Interviewer: The target is acyl-coenzyme A thioesterase 1-like isoform X1 from Poecilia latipinna: MALDYLTCKYTMETGKIVEQDYFEMAYKFLQKHPKVLGSRIAMLGLSLGTSVILKIAVHSQIMKLRCAVCVSGSHVQPMDGFLKEILDYFSKNSGNTHFTKDNEVVWRDLLLPIPTDLSLKVDVGKLQCPLMLVVGEDDQNWCAYESAMDVSFLTLKSS

The starting minibinder is: SKNLKRMSAEEALERVLRAILELYNVDTDGLKLWIVIIRRYKDGTLTVRVRRIIIKDGKITVEDD

Modelled complex:
């Protein structure tokens, strides 16, 4: 929640897409705070926040998270790069959406079928902290269930 | 079983999930969720636990895999 909201607000206020160093600077600030247990910093992300947290939890050498919680979202994204590359990839797939009878946009097909190409997925075998995925079976915005099951498969394959 | 010094993993999950759903302001009754927990051990081993969660009448029920 907080990361997804802050990321949106930052971009709307500055016109810039958030880079990884933004989160690393925020982490370092929290680590130094006298009321913060610096070895027990966690992240919670919803929807697009999942895409960001997965990158951080796998790739960041600065952010040593105690754990990460991701609600909805997907692991389907370019293996390399960060939020700009993620958003560019989603934009390229925008033709996969459709509308319901009530004129609501259904986004879940944007990232389906789950790719077999590992360059289009987070490298979950390199996860650096405990991760919890919370996904609805029939999420209309994200292929969250399919993604979580593929993450499980990839994790078992890499072990 | 809950001890005053330590909360079970299921109790902790329920509290986090309830807080997330309340913060997200989602109608949760009848919702079917899946929880995937991935851990990396010191020897490099990764483990996966998958649980199905059902929320009904404000109660969270965990189904074993």
């Amino acid at each position: 929640m907080a990361l997804d909201y802050l990321t949106c607000k930052y971009t709307m206020e500055t016109g810039k897409i958030v880079e990884q160093d933004y989160f690393e600077m925020a982490y370092k600030f929290l680590q130094k705070h006298p009321k913060v247990l610096g070895s027990r910093i966690a992240m919670l992300g919803l929807s697009l926040g999942t895409s960001v947290i997965l990158k951080i939890a796998v790739h960041s050498q600065i952010m040593k998270l105690r754990c990460a919680v991701c609600v909805s979202g997907s692991h389907v994204q370019p293996m390399d790069g960060f939020l700009k590359e993620i958003l560019d990839y989603f934009s390229k797939n925008s033709g996969n959406t459709h509308f319901t009878k009530d004129n609501e946009v259904v986004w879940r097909d944007l990232l389906l079928p789950i790719p077999t190409d590992l360059s289009l997925k987070v490298d979950v075998g390199k996860l650096q902290c405990p991760l919890m995925l919370v996904v609805g079976e029939d999420d209309q915005n994200w292929c969250a269930y399919e993604s979580a099951m593929d993450v499980s498969f990839l994790t078992l394959k890499s072990s | 079983s809950k001890n005053l010094k330590r909360m079970s993993a299921e109790e902790a999950l329920e509290r986090v999930l309830r807080a997330i759903l309340e913060l997200y302001n989602v109608d949760t009754d009848g919702l079917k969720l899946w929880i995937v927990i991935i851990r990396r051990y010191k020897d490099g081993t990764l483990t996966v636990r998958v649980r199905r969660i059902i929320i009904k009448d404000g109660k969270i029920t965990v189904e074993d895999d």

Designer: All structures here are modelled, so every binding effect is a prediction, not a measurement.

Interviewer: Does L23→R + K32→R give the binder better predicted affinity than its parent, the best design so far?

Designer: No, predicted affinity is about equal. R32 keeps the lysine's backbone hydrogen bonding to target E137 and adds salt bridges to E137 and D138, without evident benefit. Binder position 23 makes no steady contact either way. The parent stays.

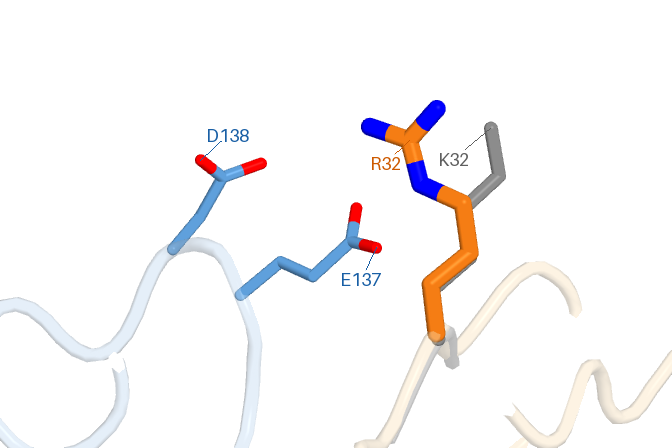
K32→R beside target E137 and D138, with the old side chain gray, the new one orange and target residues blue. In every panel, a dashed line is a polar contact in that particular model; some don't hold up in repeat predictions, and the text doesn't count them.

Interviewer: How would you categorise L33→F + R39→Y + R52→I?

Designer: Affinity-reducing, by prediction, so it is dropped. Binder L33 and R39 only graze the target, while R52 forms a salt bridge with target E137 that isoleucine cannot make. That loss may matter, but the variant has no reliable modelled placement to inspect.

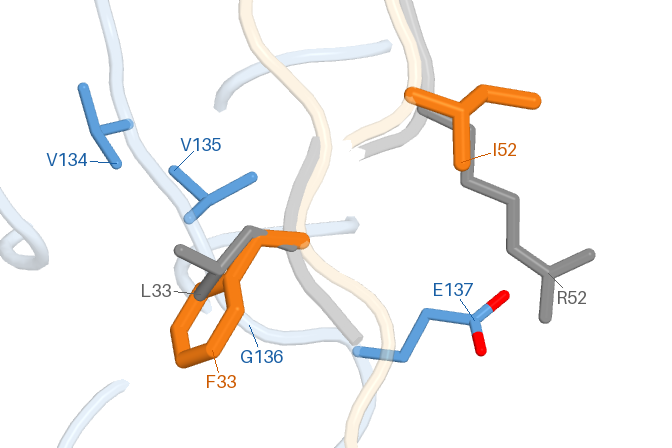
L33→F and R52→I with target V134, V135, G136 and E137.

Interviewer: Describe how the E10→D + I35→V variant binds.

Designer: More tightly than the parent in the model, so both swaps carry forward. On the binder's first strand, I35 rests against target M132; valine reaches both M132 and V134, perhaps fitting that hydrophobic patch better. Binder Y24 also gains target L44. Position 10 stays off the interface, though its contribution cannot be separated.

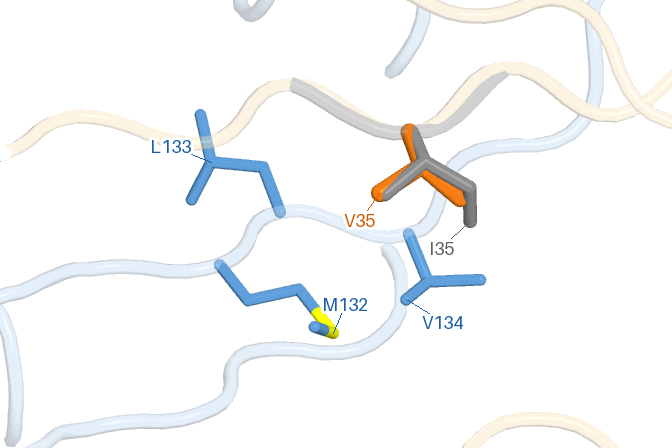
I35→V with target M132, L133 and V134.

Interviewer: Would L33→M + W34→Y be expected to raise or lower binding?

Designer: Neither, most likely, and the parent stays. Methionine, like leucine, only brushes the target's strand. Y34 preserves the tryptophan's backbone bond to target V135 and its packing against E137 and Y145, so one ring seems to stand in for the other.

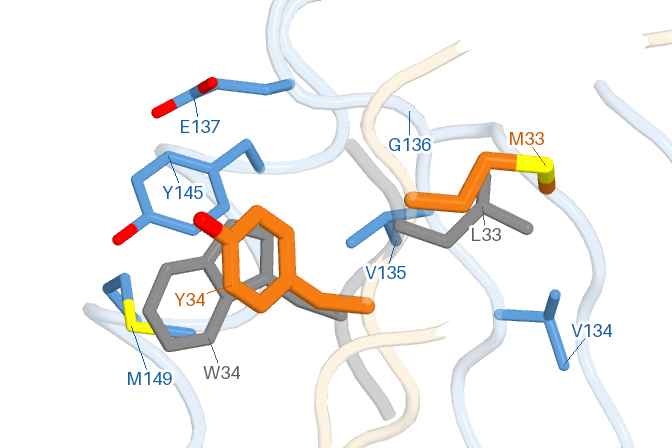
W34→Y and L33→M with target V134 through E137, Y145 and M149.

Interviewer: Up, down or flat after I38→V + V48→A?

Designer: Up, the prediction says, and this becomes the parent. V38 retains the isoleucine's contacts with target L127, L131 and T155. A48, on the binder's second strand, still meets S152 and T155 but releases L156. Binder W34 and V50 both gain target M149, suggesting that smaller side chains let the sheet settle against that helix.

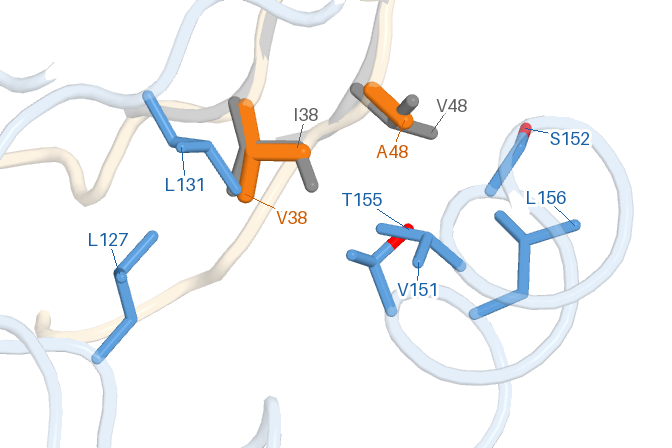
I38→V and V48→A with target L127, L131, S152, T155 and L156.

Interviewer: Does I37→F improve predicted affinity?

Designer: No, computed affinity is about equal, so it isn't kept. Where isoleucine skims target L131 and M132, the larger ring presses against both and P130. However, binder V16 loses M132, so one contact may simply be traded for another.

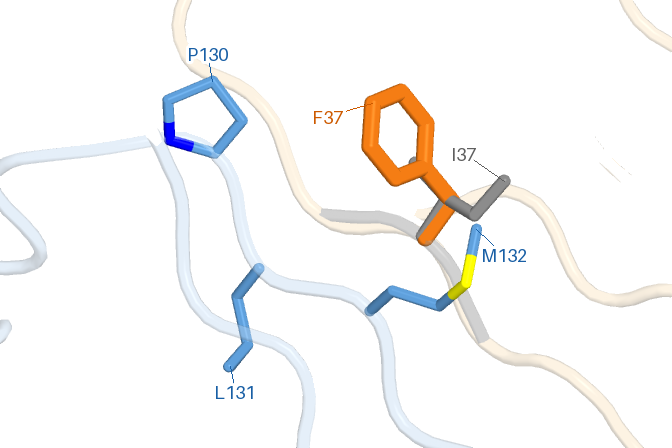
I37→F with target P130, L131 and M132.

Interviewer: Which category fits Y24→L + W34→H?

Designer: Affinity-enhancing, as modelled, and both are kept. On the binder's helix, Y24 hydrogen-bonds to the backbone of target L3 and touches D4 and L46; leucine lies against target L46 and V71, a natural hydrophobic match. H34 uses a smaller ring to keep the tryptophan's contacts, including its hydrogen bond to target E137 and packing with Y145 and M149. Either swap could be responsible.

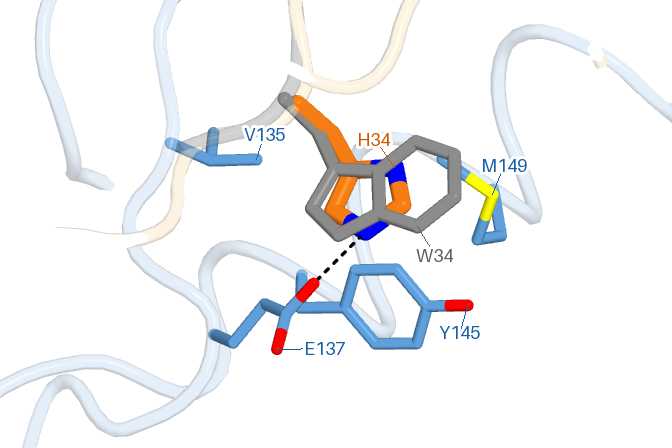
W34→H with target V135, E137, Y145 and M149.

Interviewer: How does the D65→V variant compare?

Designer: It is predicted to bind more tightly and becomes the parent. The binder's end residue loses a negative charge but has no steady target contact in either form, and binder L46 loses a backbone bond to target S159. The contacts don't explain the gain.

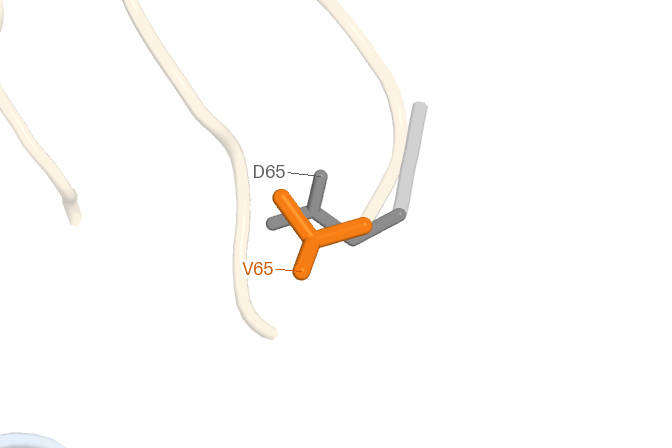
D65→V, with no target residue near enough to draw.

Interviewer: Is N3→E + L13→V predicted to raise or lower binding?

Designer: It is expected to lower it, so neither swap is kept. Binder position 3 stays clear of the target, and position 13 only grazes target M132 before and after. Binder L17 loses target V134, and V50 loses M149, so the effect may be an indirect shift in seating.

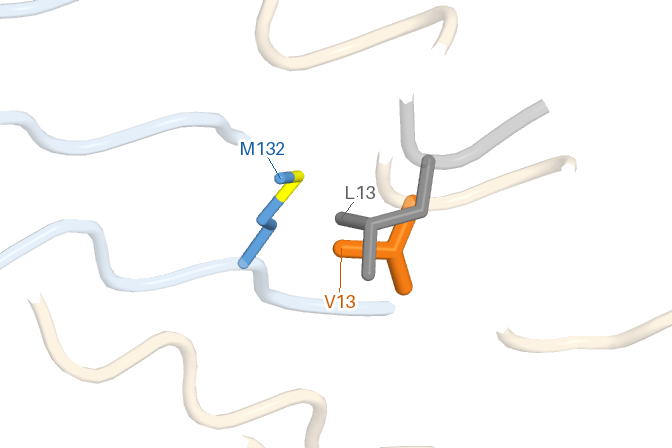
L13→V with target M132.

Interviewer: Up, down or flat with E11→Q + Y41→R + V62→I?

Designer: Up, by prediction, and all three carry forward. None of these positions contacts the target steadily, before or after. Elsewhere, binder V38, T45 and L46 gain target T155, S159 and V124, respectively. The swaps may act through the binder's fold or charge, but that is conjecture.

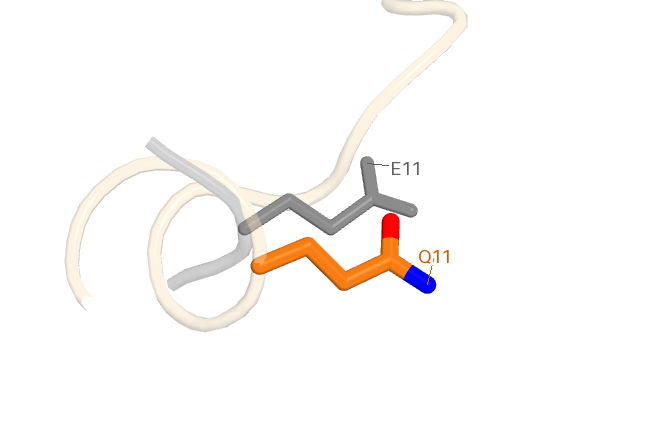
E11→Q, with no target residue within drawing range.

Interviewer: Does L24→A + L46→Q + R52→E give better modelled affinity?

Designer: No, far poorer predicted affinity, and the parent stands. A24 no longer reaches target L46. Binder Q46 exchanges the leucine's packing against target V124 for hydrogen bonds to that residue's backbone and to S158. E52 replaces the salt bridge to target E137 with a like charge, and binder K32 and H34 lose their hydrogen bonds to E137. Repulsion is a plausible contributor, though it isn't isolated.

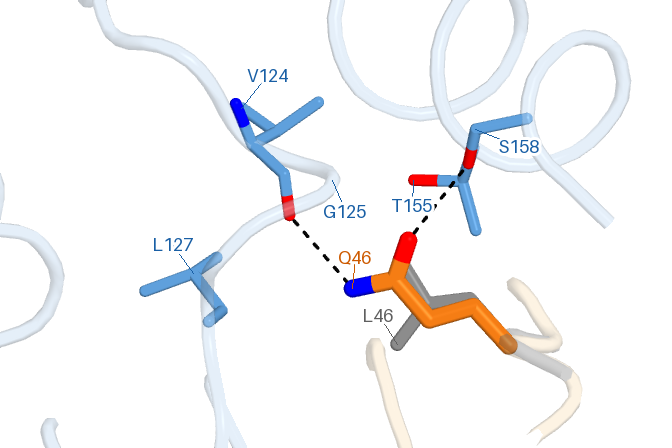
L46→Q with target V124, G125, T155 and S158.

Interviewer: How do you classify N3→E + V16→T?

Designer: Affinity-reducing in the model, so it is set aside. Position 3 again has no steady contact. Binder T16 still touches target M132, but replaces a methyl with a hydroxyl, which probably suits methionine less well.

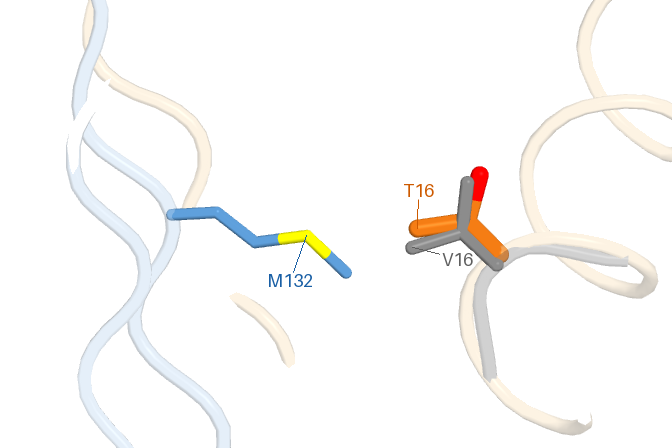
V16→T with target M132.

Interviewer: Describe binding for I20→L + T28→S + K32→R.

Designer: It is expected to match the parent, which stays. L20 sits more firmly against target L44 and V69 than isoleucine does, but binder L17 loses target V134. Loop position 28 remains off the interface. R32 again adds salt bridges to target E137 and D138 with no net gain.

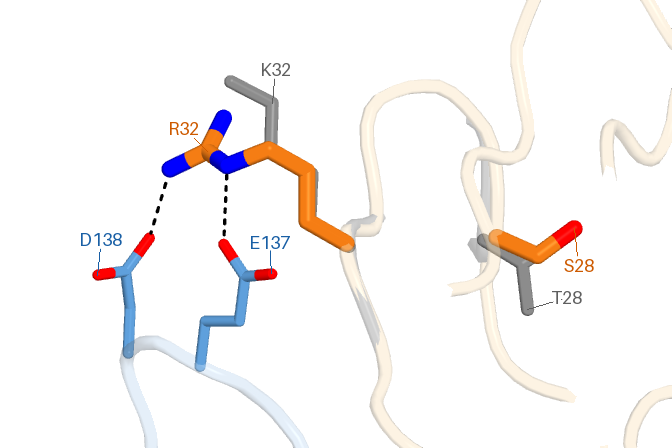
K32→R and T28→S, with target E137 and D138.

Interviewer: Would V35→T + V36→L + R40→I be expected to raise or lower binding?

Designer: It is predicted to lower it greatly, so it is discarded. T35 gives up packing against target M132 and V134 for a hydrogen bond to the L133 backbone. L36 keeps its contacts with target L133 and A148 and extends to V151 and S152, possibly crowding that helix, since binder H34 loses M149. I40 touches target Q128 and C129 but forfeits the arginine's hydrogen bonds to the G125 and L127 backbone. Any of these could contribute.

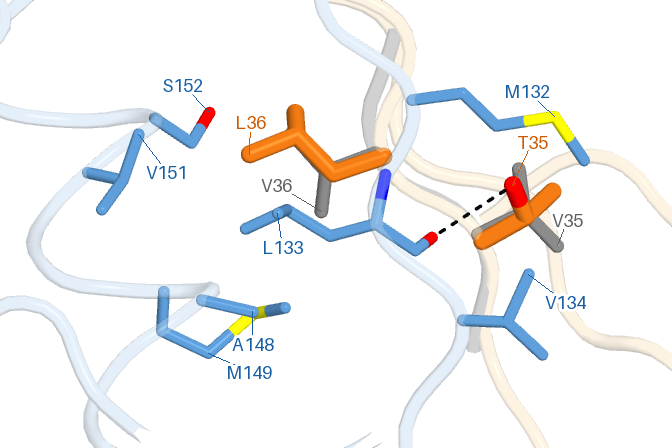
V36→L and V35→T with target M132, L133, V134, A148, V151 and S152.

Interviewer: Up, down or flat for L13→V + V16→T?

Designer: Down, as computed; the parent stays. Binder V13 loses the leucine's faint contact with target M132, while T16 again puts a polar group there. Each swap also features in another variant predicted to be weaker, which suggests this helix face prefers its original hydrophobic residues, though neither is tested alone.

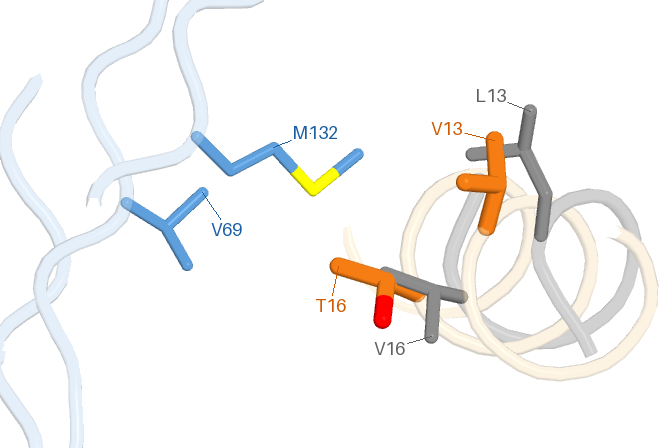
V16→T and L13→V with target V69 and M132.

Interviewer: Does L13→W + H34→L + V50→H improve computed affinity?

Designer: No, predicted affinity is far poorer, so it is dropped. W13 gains firmer contact with target M132, but binder L17 loses V134. L34 keeps the backbone bond to target V135 and contact with Y145 and M149, yet loses E137. H50 leaves target M149 to hydrogen-bond with S152. The lost ring at 34 and lost hydrophobic contact at 50 are both suspects.

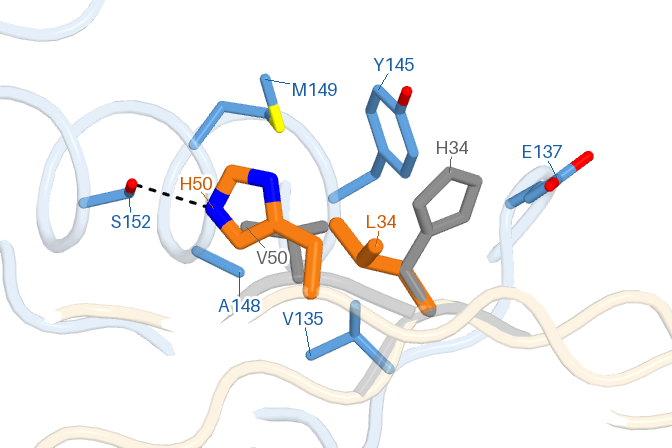
H34→L and V50→H with target V135, E137, Y145, M149 and S152.

Interviewer: Which design is best overall?

Designer: The one carrying E10→D + E11→Q + Y24→L + W34→H + I35→V + I38→V + Y41→R + V48→A + V62→I + D65→V. It has a confidently modelled interface and is predicted to bind far better than the start: SKNLKRMSADQALERVLRAILELLNVDTDGLKLHVVIVRRRKDGTLTARVRRIIIKDGKITIEDV

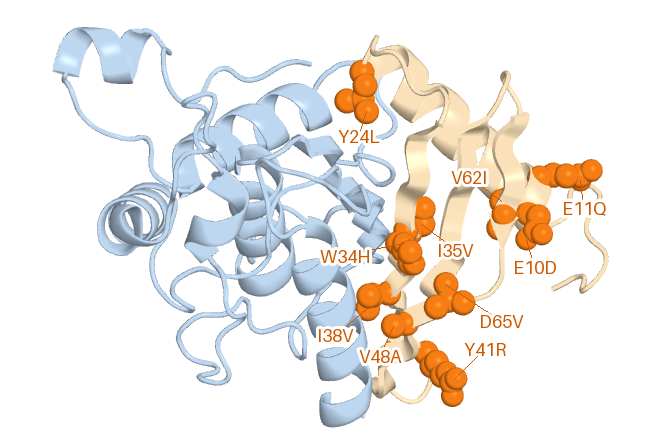
The final complex, with the target pale blue, the binder pale orange and changed side chains as orange spheres.

Interviewer: What does this target want from a binder?

Designer: The predictions favor strand pairing, with binder positions 32, 34, 36 and 38 bonding backbone to backbone with target E137, V135, L133 and L131. Around that, they favor compact hydrophobic side chains: valines at 35, 36 and 38, then L46, A48 and V50 toward the target helix spanning M149 to T155. On the binder's helix, V16, L17 and L24 cover target M132, V134 and L46.

The favored polar anchors are a ring at 34, with histidine hydrogen-bonding to target E137, R52 for that glutamate's charge, and R40 for the backbone of the G125 loop.

Most swaps come in groups, so the cautions are tentative: avoid negative charge near target E137, polar residues at binder 16, 35, 46 and 50, and extra bulk at 36. Additional contacts alone, as with R32 or F37, need not improve predicted binding.